# Substitutions in a minibinder against filamentous hemagglutinin

The target is filamentous hemagglutinin from Gammaproteobacteria.

Target sequence: MINKVSGEISAYNSATYPKLKHDLAKQNLHNIASQDSRLAAAIKGDNGKVNFGIGNGSREEADRLGKIWVGDGARPISDGTGLVSADGTRVYRFPKEKPNTPAEFTNTGVQANFEILKDGKRVSNGHMDVTK

Starting binder sequence: NDEDDNSPEGKKVRRMAARDEKRFDNIMRGMLSKATTSMKIIKTGSGSEAKEAEKELKALLSQIRKMRKEPEKYAHFMNLFLNYLEKLIEDFL

Structure prediction before any mutation:
């Protein structure tokens, strides 16, 4: 759990914080991924592509997974389209019609999105097809 | 999606996310620095400097414990950090 991070801190050098941040972020994403295979797919990605599919589900499932994705303390996006994690690194976008999304990424034309941001830039964007 | 990325609202969301990430990063970096600086002073300082640093380290530990009693106020990542830092300080003291 945290033992390897404790070992890194005992080394007590000026680079300790970046390694700690990296290890804790990895642990946090692992905890999210363990809760549903679609969240695991959103974290794993697809060979470095920014946009990729992660599966399908109902609107209720998308919202449930979205709350897990962004976690406690998430804030609504000001235009009402989704939620942003408290630390600014994950975004859940509510199910929305996607007329411009290539057919290879959607079976229904309605998708929710599970995004990872780094320095405010989208580096990963998992697309979940929404049914019903 | 990509259309929303380039809109004024999309750009605003990205700026807000970057600010939040930096804010949490600064908080965690500051707390870790305070803990490790206090630990160094306790090990190497004069008697009065070491006693003052120990007081500061114990105050930080108390602050962490108070924060951990309200986990819903912080991101999951922050709560993992607080748990790590609490154990680090406890093991030192």
């Amino acid at each position: 759990m945290i033992n390897k991070v404790s070992g890194e801190i005992s080394a007590y050098n000026s680079a300790t914080y970046p390694k700690l941040k990296h290890d804790l972020a990895k642990q946090n994403l692992h905890n999210i991924a363990s809760q549903d295979s679609r969240l695991a797919a959103a974290i794993k990605g697809d060979n470095g592509k920014v946009n990729f599919g992660i599966g399908n589900g109902s609107r209720e499932e998308a919202d449930r997974l979205g709350k897990i994705w962004v976690g406690d303390g998430a804030r609504p996006i000001s235009d009402g389209t989704g939620l942003v994690s408290a630390d600014g690194t994950r975004v859940y976008r509510f199910p929305k019609e996607k007329p411009n999304t290539p057919a290879e990424f959607t079976n229904t034309g309605v998708q929710a999105n599970f995004e990872i941001l780094k320095d405010g830039k989208r580096v990963s964007n998992g697309h979940m097809d929404v049914t019903k | 999606n990509d259309e929303d990325d380039n809109s004024p609202e999309g750009k605003k969301v990205r700026r807000m996310a970057a600010r939040d990430e930096k804010r949490f990063d600064n908080i965690m970096r500051g707390m870790l620095s305070k803990a490790t600086t206090s630990m160094k002073i306790i090990k190497t300082g004069s008697g009065s400097e070491a006693k003052e640093a120990e007081k500061e380290l114990k105050a930080l530990l108390s602050q962490i414990r108070k924060m951990r009693k309200e986990p819903e106020k912080y991101a999951h990542f922050m709560n993992l950090f607080l748990n790590y830092l609490e154990k680090l300080i406890e093991d030192f003291l």

All structures and outcomes here are computed predictions, and none has been confirmed by experiment.

1. Should we expect Asp5Trp in the binder to boost binding? No, expect about the same binding as the starting design. In this loop, aspartate forms a salt bridge with target Arg122. Tryptophan gives that up and lies against target Leu117, Lys121 and Arg122, so the added packing may simply offset the lost charge pair. The substitution is not kept.

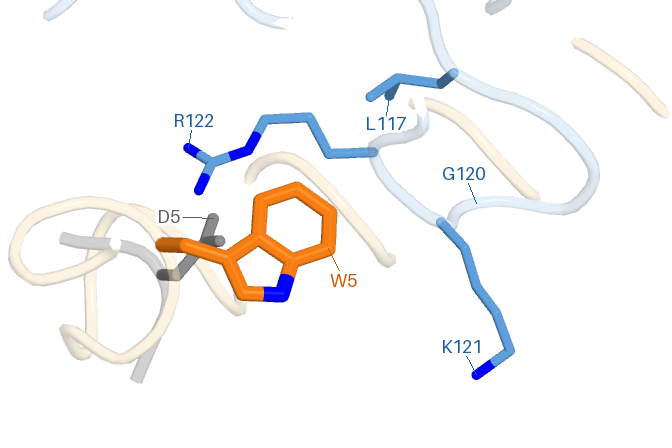
Asp5Trp near target Leu117, Gly120, Lys121 and Arg122, with the old side chain gray, the new one orange and target residues blue. These views use one predicted model apiece and draw its polar contacts as dashes; only those that persist from model to model count as bonds in the text.

2. Does the mutant with Glu9Asn and Glu21Asn gain or lose affinity? It is predicted to lose a great deal. In the binder's first helix, Glu9 sits against the like-charged target Asp79, while Glu21 touches target Thr89 and hydrogen-bonds to the backbones of Asp87 and Asp119. The mutant cannot be placed reliably on the target, and this pair alone cannot tell us which substitution is responsible.

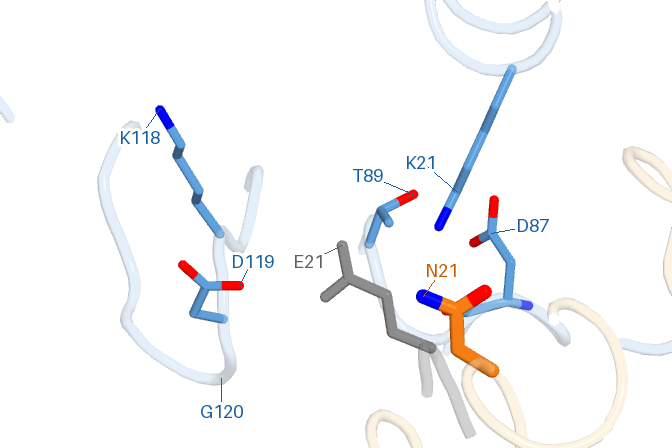
Glu21Asn with target Lys21, Asp87, Thr89, Lys118, Asp119 and Gly120.

3. Is Phe24Lys likely to make the binder stickier? No, it is predicted to be far less sticky. The phenylalanine, in the first helix, rests on target Ala86 and Asp87, whereas the mutant finds no dependable binding position. Partly burying a positive charge here may be costly, even beside an aspartate.

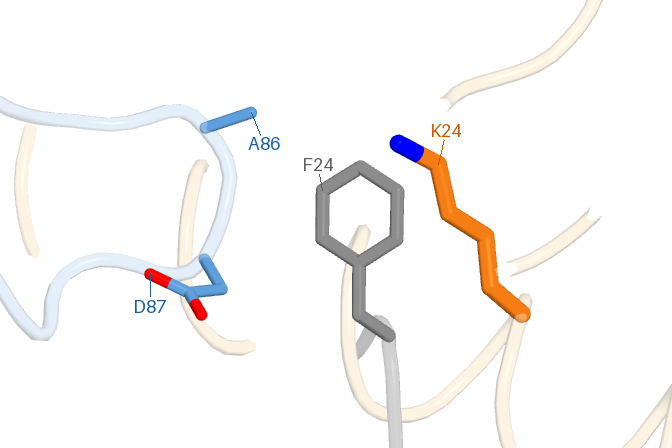
Phe24Lys with target Ala86 and Asp87.

4. Is binding lost with Arg29Met and Tyr84Ile? No, it is predicted to be preserved, though neither is kept. Methionine in the first helix leans on target Tyr17, as arginine does. In the third helix, isoleucine trades tyrosine's contacts with target Ile9 and Leu20 for target Leu24, apparently a tolerable exchange of hydrophobic partners.

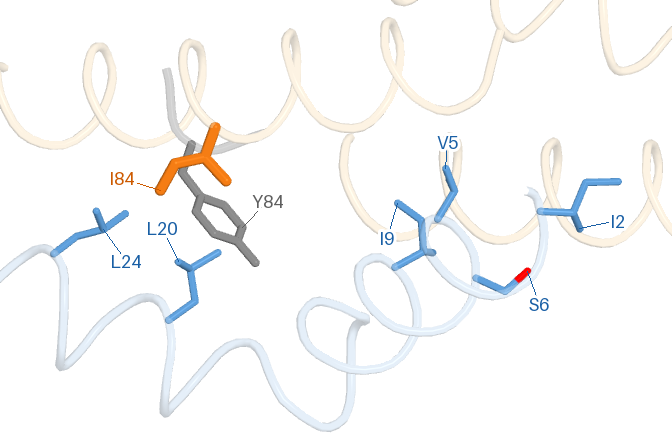
Tyr84Ile with target Ile2, Val5, Ser6, Ile9, Leu20 and Leu24.

5. Would you expect Glu21Asn alone to destabilise the complex? Yes, the modelled complex is greatly destabilised, with no reliable arrangement. This substitution is therefore enough to account for the second mutant's decline. Asparagine is shorter and uncharged, and may fail to reproduce glutamate's hydrogen bond to the backbone of target Asp119.

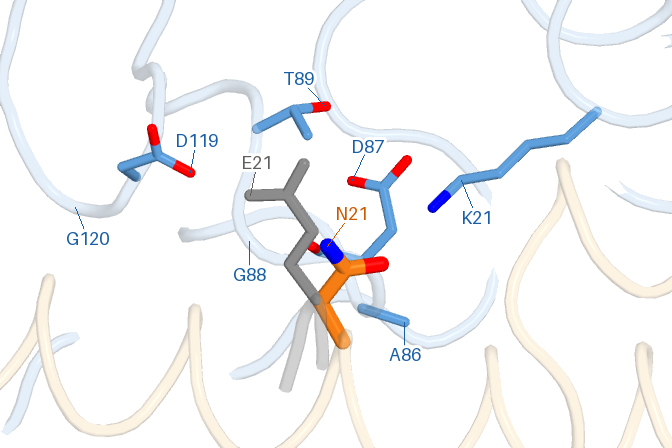
Glu21Asn with target Lys21, Ala86, Asp87, Gly88, Thr89, Asp119 and Gly120.

6. What verdict would you give Ala17Arg? Unfavourable: predicted binding falls sharply. This alanine in the first helix sits against target Gly88, and the mutant has no trustworthy placement. Alanine facing glycine allows a close approach, which probably leaves no room for arginine.

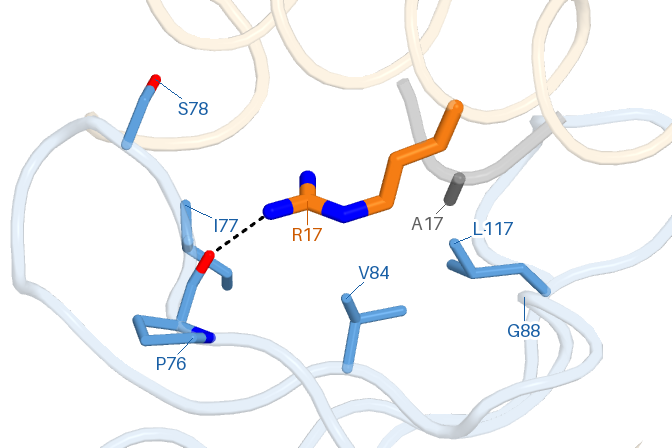
Ala17Arg with target Pro76, Ile77, Ser78, Val84, Gly88 and Leu117.

7. Should we expect Glu21Met to boost binding? No, expect a steep decline, with no clear docking position. Methionine has roughly glutamate's reach but is a poor hydrogen-bond partner for the backbone of target Asp119, suggesting that length alone is not enough.

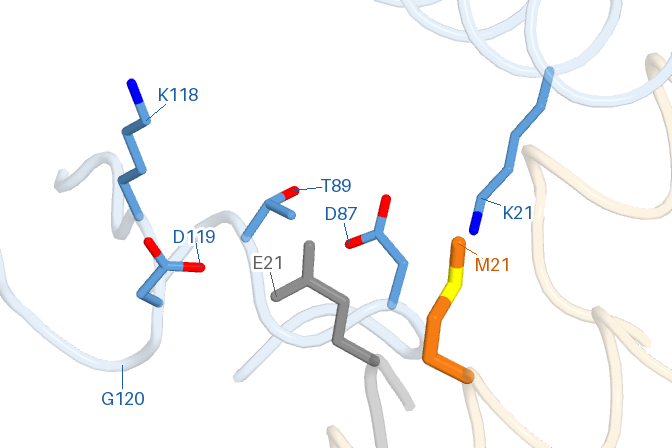
Glu21Met with target Lys21, Asp87, Thr89, Lys118, Asp119 and Gly120.

8. Does Glu21Trp gain or lose affinity against the best design so far? It loses heavily in the prediction, again without a reliable placement, so the starting design stands. Tryptophan offers a broad surface but cannot accept hydrogen bonds as a carboxylate does, and it may crowd the target loops bearing Thr89 and Asp119.

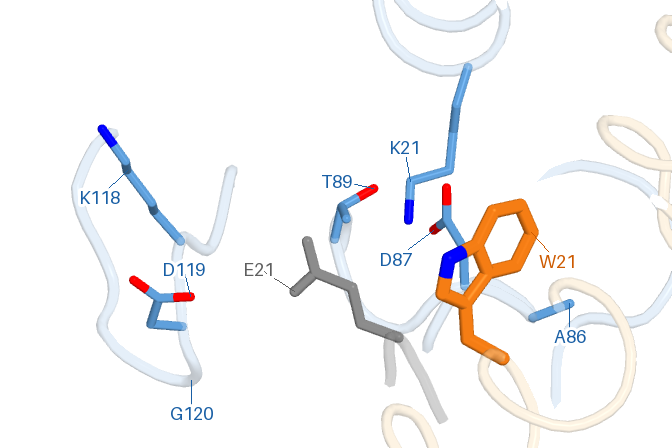
Glu21Trp with target Lys21, Ala86, Asp87, Thr89, Lys118, Asp119 and Gly120.

9. Is His76Asn likely to make the binder stickier? Yes, it is predicted to be much stickier, and becomes the best design so far. The histidine, in the third helix, only grazes target Asn28 and Asp72. Asparagine settles against target Gly71 and hydrogen-bonds to the backbone of Asp72, so a compact amide seems to suit this loop. Binder Asp20 and Ala75 also gain contact with target Asp87.

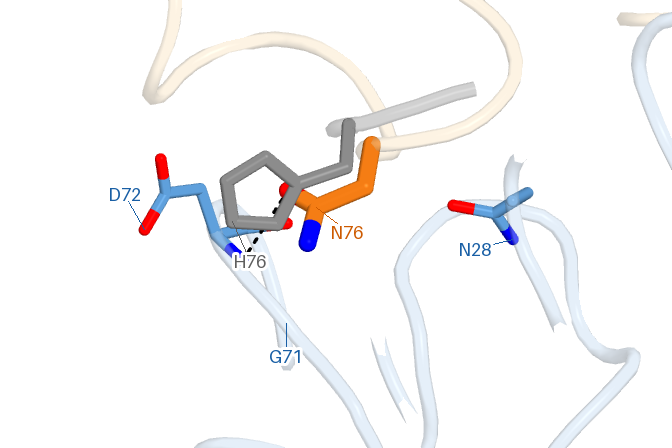
His76Asn with target Asn28, Gly71 and Asp72.

10. Is binding lost when Ala18Val and Glu72His are added? Yes, predicted binding declines, and both are dropped. Valine in the first helix touches target Asp119, as alanine does. In a binder loop, Glu72 shares a backbone hydrogen bond with target Gly73, while histidine only brushes Asp72 and Gly73 there. That lost bond is a plausible cause, but neither substitution is tested alone.

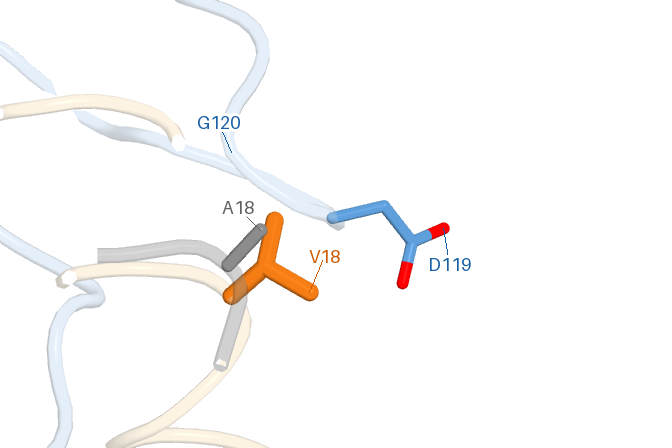
Ala18Val with target Asp119 and Gly120.

11. Would you expect Lys40Asn to destabilise the complex? No, computed stability stays about the same. At this stage the lysine, in the first helix, has no lasting target contact, and asparagine merely skims target Ser6 and Ser10. Little seems to be lost or gained, and lysine stays.

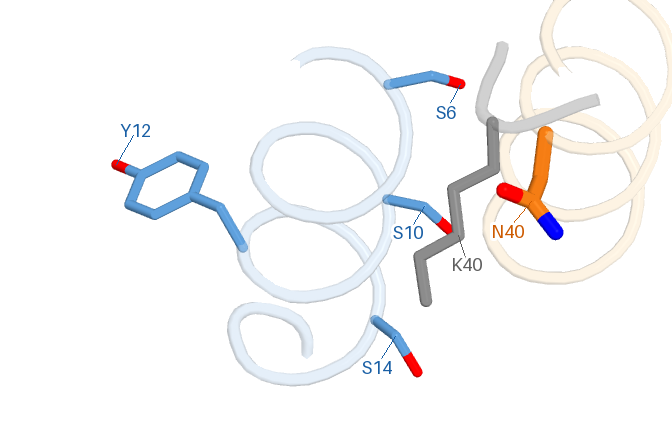
Lys40Asn with target Ser6, Ser10, Tyr12 and Ser14.

12. What verdict would you give Arg29Tyr? Neutral: predicted binding is flat, and arginine stays. Tyrosine keeps the contact with target Tyr17, reaches Asn13 and hydrogen-bonds to Ser14. Meanwhile, binder Asp25 loses its packing and backbone hydrogen bond with target Tyr17, which may cancel those gains.

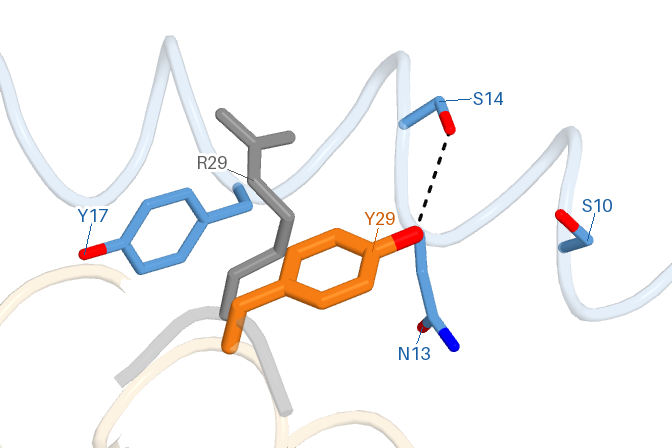
Arg29Tyr with target Ser10, Asn13, Ser14 and Tyr17.

13. Should we expect Asp20Tyr with Glu21Thr to boost binding? No, expect a large decline. Tyrosine in the first helix replaces a salt bridge to target Arg75 with a hydrogen bond and lies against Arg75, Val84 and Ala86. Threonine hydrogen-bonds to the backbone of target Asp87 but lacks glutamate's contacts with Thr89 and Asp119. The decline fits the other replacements of binder Glu21, though the lost salt bridge may contribute. Neither substitution is kept.

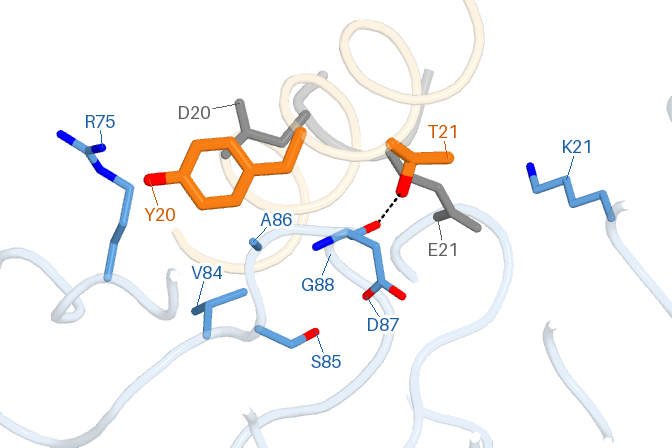
Asp20Tyr and Glu21Thr with target Lys21, Arg75, Val84, Ser85, Ala86, Asp87 and Gly88.

14. Does Asn1Asp gain or lose affinity? Neither: predicted affinity is conserved, and asparagine stays. The binder's first residue makes only glancing contact, with target Lys96 and Arg122 before and Lys98 and Arg122 after. The chain end is probably too mobile to profit from a complementary charge.

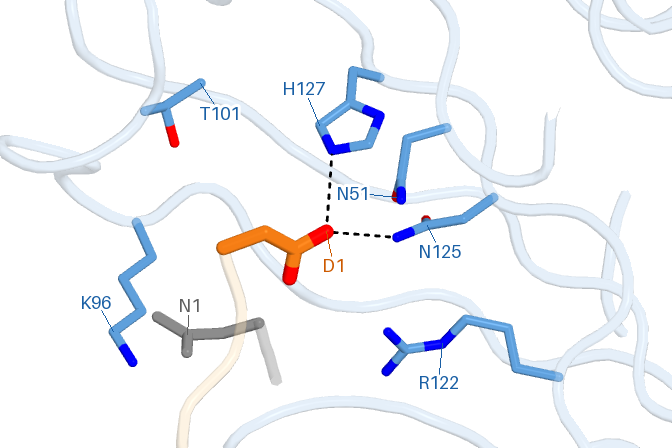
Asn1Asp with target Asn51, Lys96, Thr101, Arg122, Asn125 and His127.

15. Is Leu32Phe likely to make the binder stickier? Yes, it is modelled as stickier, and joins His76Asn in the best design so far. Leucine in the first helix meets target Tyr17 and Leu20. Phenylalanine keeps both and extends to target Tyr12, Asn13 and Thr16, suggesting that its ring covers this helical surface more fully.

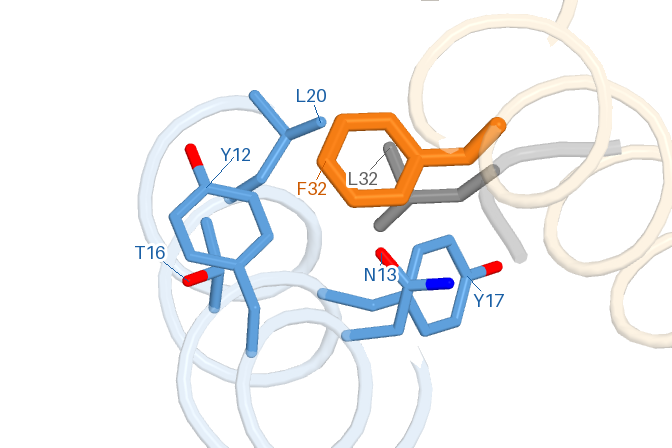
Leu32Phe with target Tyr12, Asn13, Thr16, Tyr17 and Leu20.

16. Is binding lost with Phe24Thr and Phe77Leu? No, predicted binding improves, and both are carried forward. Threonine retains target Asp87 but releases Ala86. Leucine, in the third helix, retains target Leu24 and Ala25 but releases Lys21 and Asn28. Binder Met28 now reaches target Lys21, and binder Ala75 reaches target Ala86. Smaller side chains may let these neighbours settle closer, though neither substitution can be credited separately.

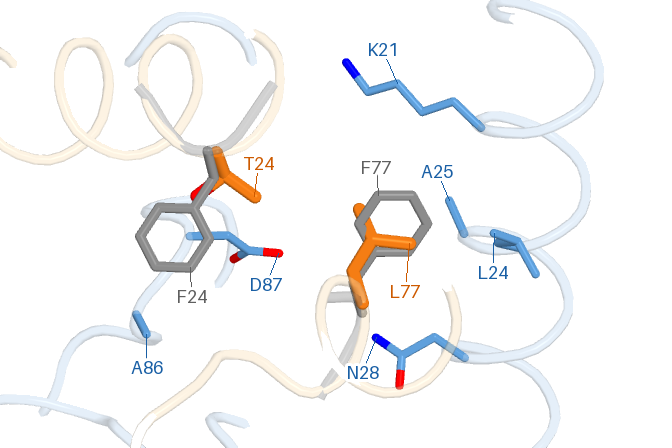
Phe77Leu and Phe24Thr with target Lys21, Leu24, Ala25, Asn28, Ala86 and Asp87.

17. Would you expect Lys40Val to destabilise the complex? No, predicted stability is about the same, and lysine stays. In the best design so far, it touches target Val5 and Ile9 and forms a salt bridge with Glu8. Valine keeps only target Ile9, which binder Thr37 now also meets, so the salt bridge appears dispensable.

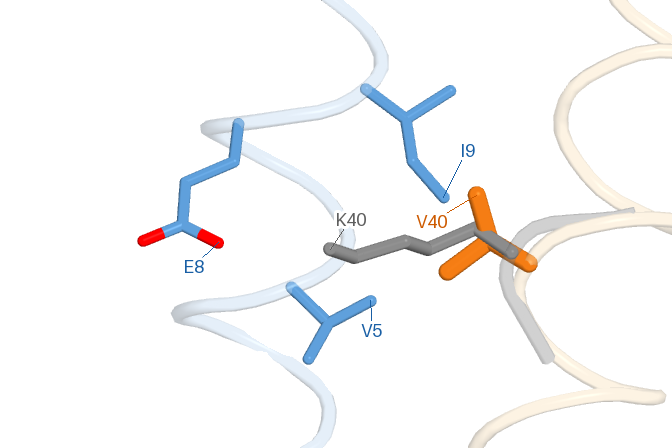
Lys40Val with target Val5, Glu8 and Ile9.

The best design overall is mutant 16, which carries Phe24Thr, Leu32Phe, His76Asn and Phe77Leu. Its interface is modelled with confidence, and it is predicted to bind far better than the starting design.

Final binder sequence: NDEDDNSPEGKKVRRMAARDEKRTDNIMRGMFSKATTSMKIIKTGSGSEAKEAEKELKALLSQIRKMRKEPEKYANLMNLFLNYLEKLIEDFL

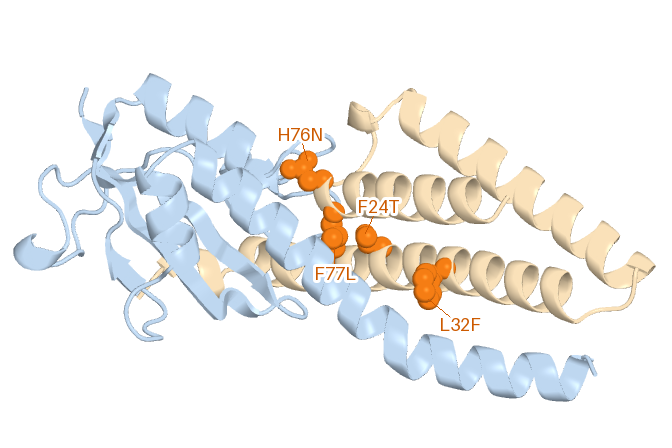
The whole final complex, with the target pale blue, the binder pale orange and side chains that differ from the start as orange spheres.

What, then, does this target want from a binder? Facing the target's loops, the predictions favour glutamate at binder position 21 for hydrogen bonding to the backbone, and a small residue such as alanine at 17. Asparagine at 76 brings the largest predicted gain, although its contacts are not prominent in the final complex. Binder Asp20 and Glu72 seem worth keeping, on the weaker evidence of paired substitutions.

Against the target's helices, the predictions favour phenylalanine at binder position 32, within a hydrophobic face that includes Met28, Leu80 and Phe81. More bulk is not always preferred, since threonine at 24 and leucine at 77 together outperform two phenylalanines. The substitutions tried at binder positions 1, 5, 29, 40 and 84 make little difference. Above all, the predictions argue against replacing the binder's Glu21, or placing arginine at 17 or lysine at 24.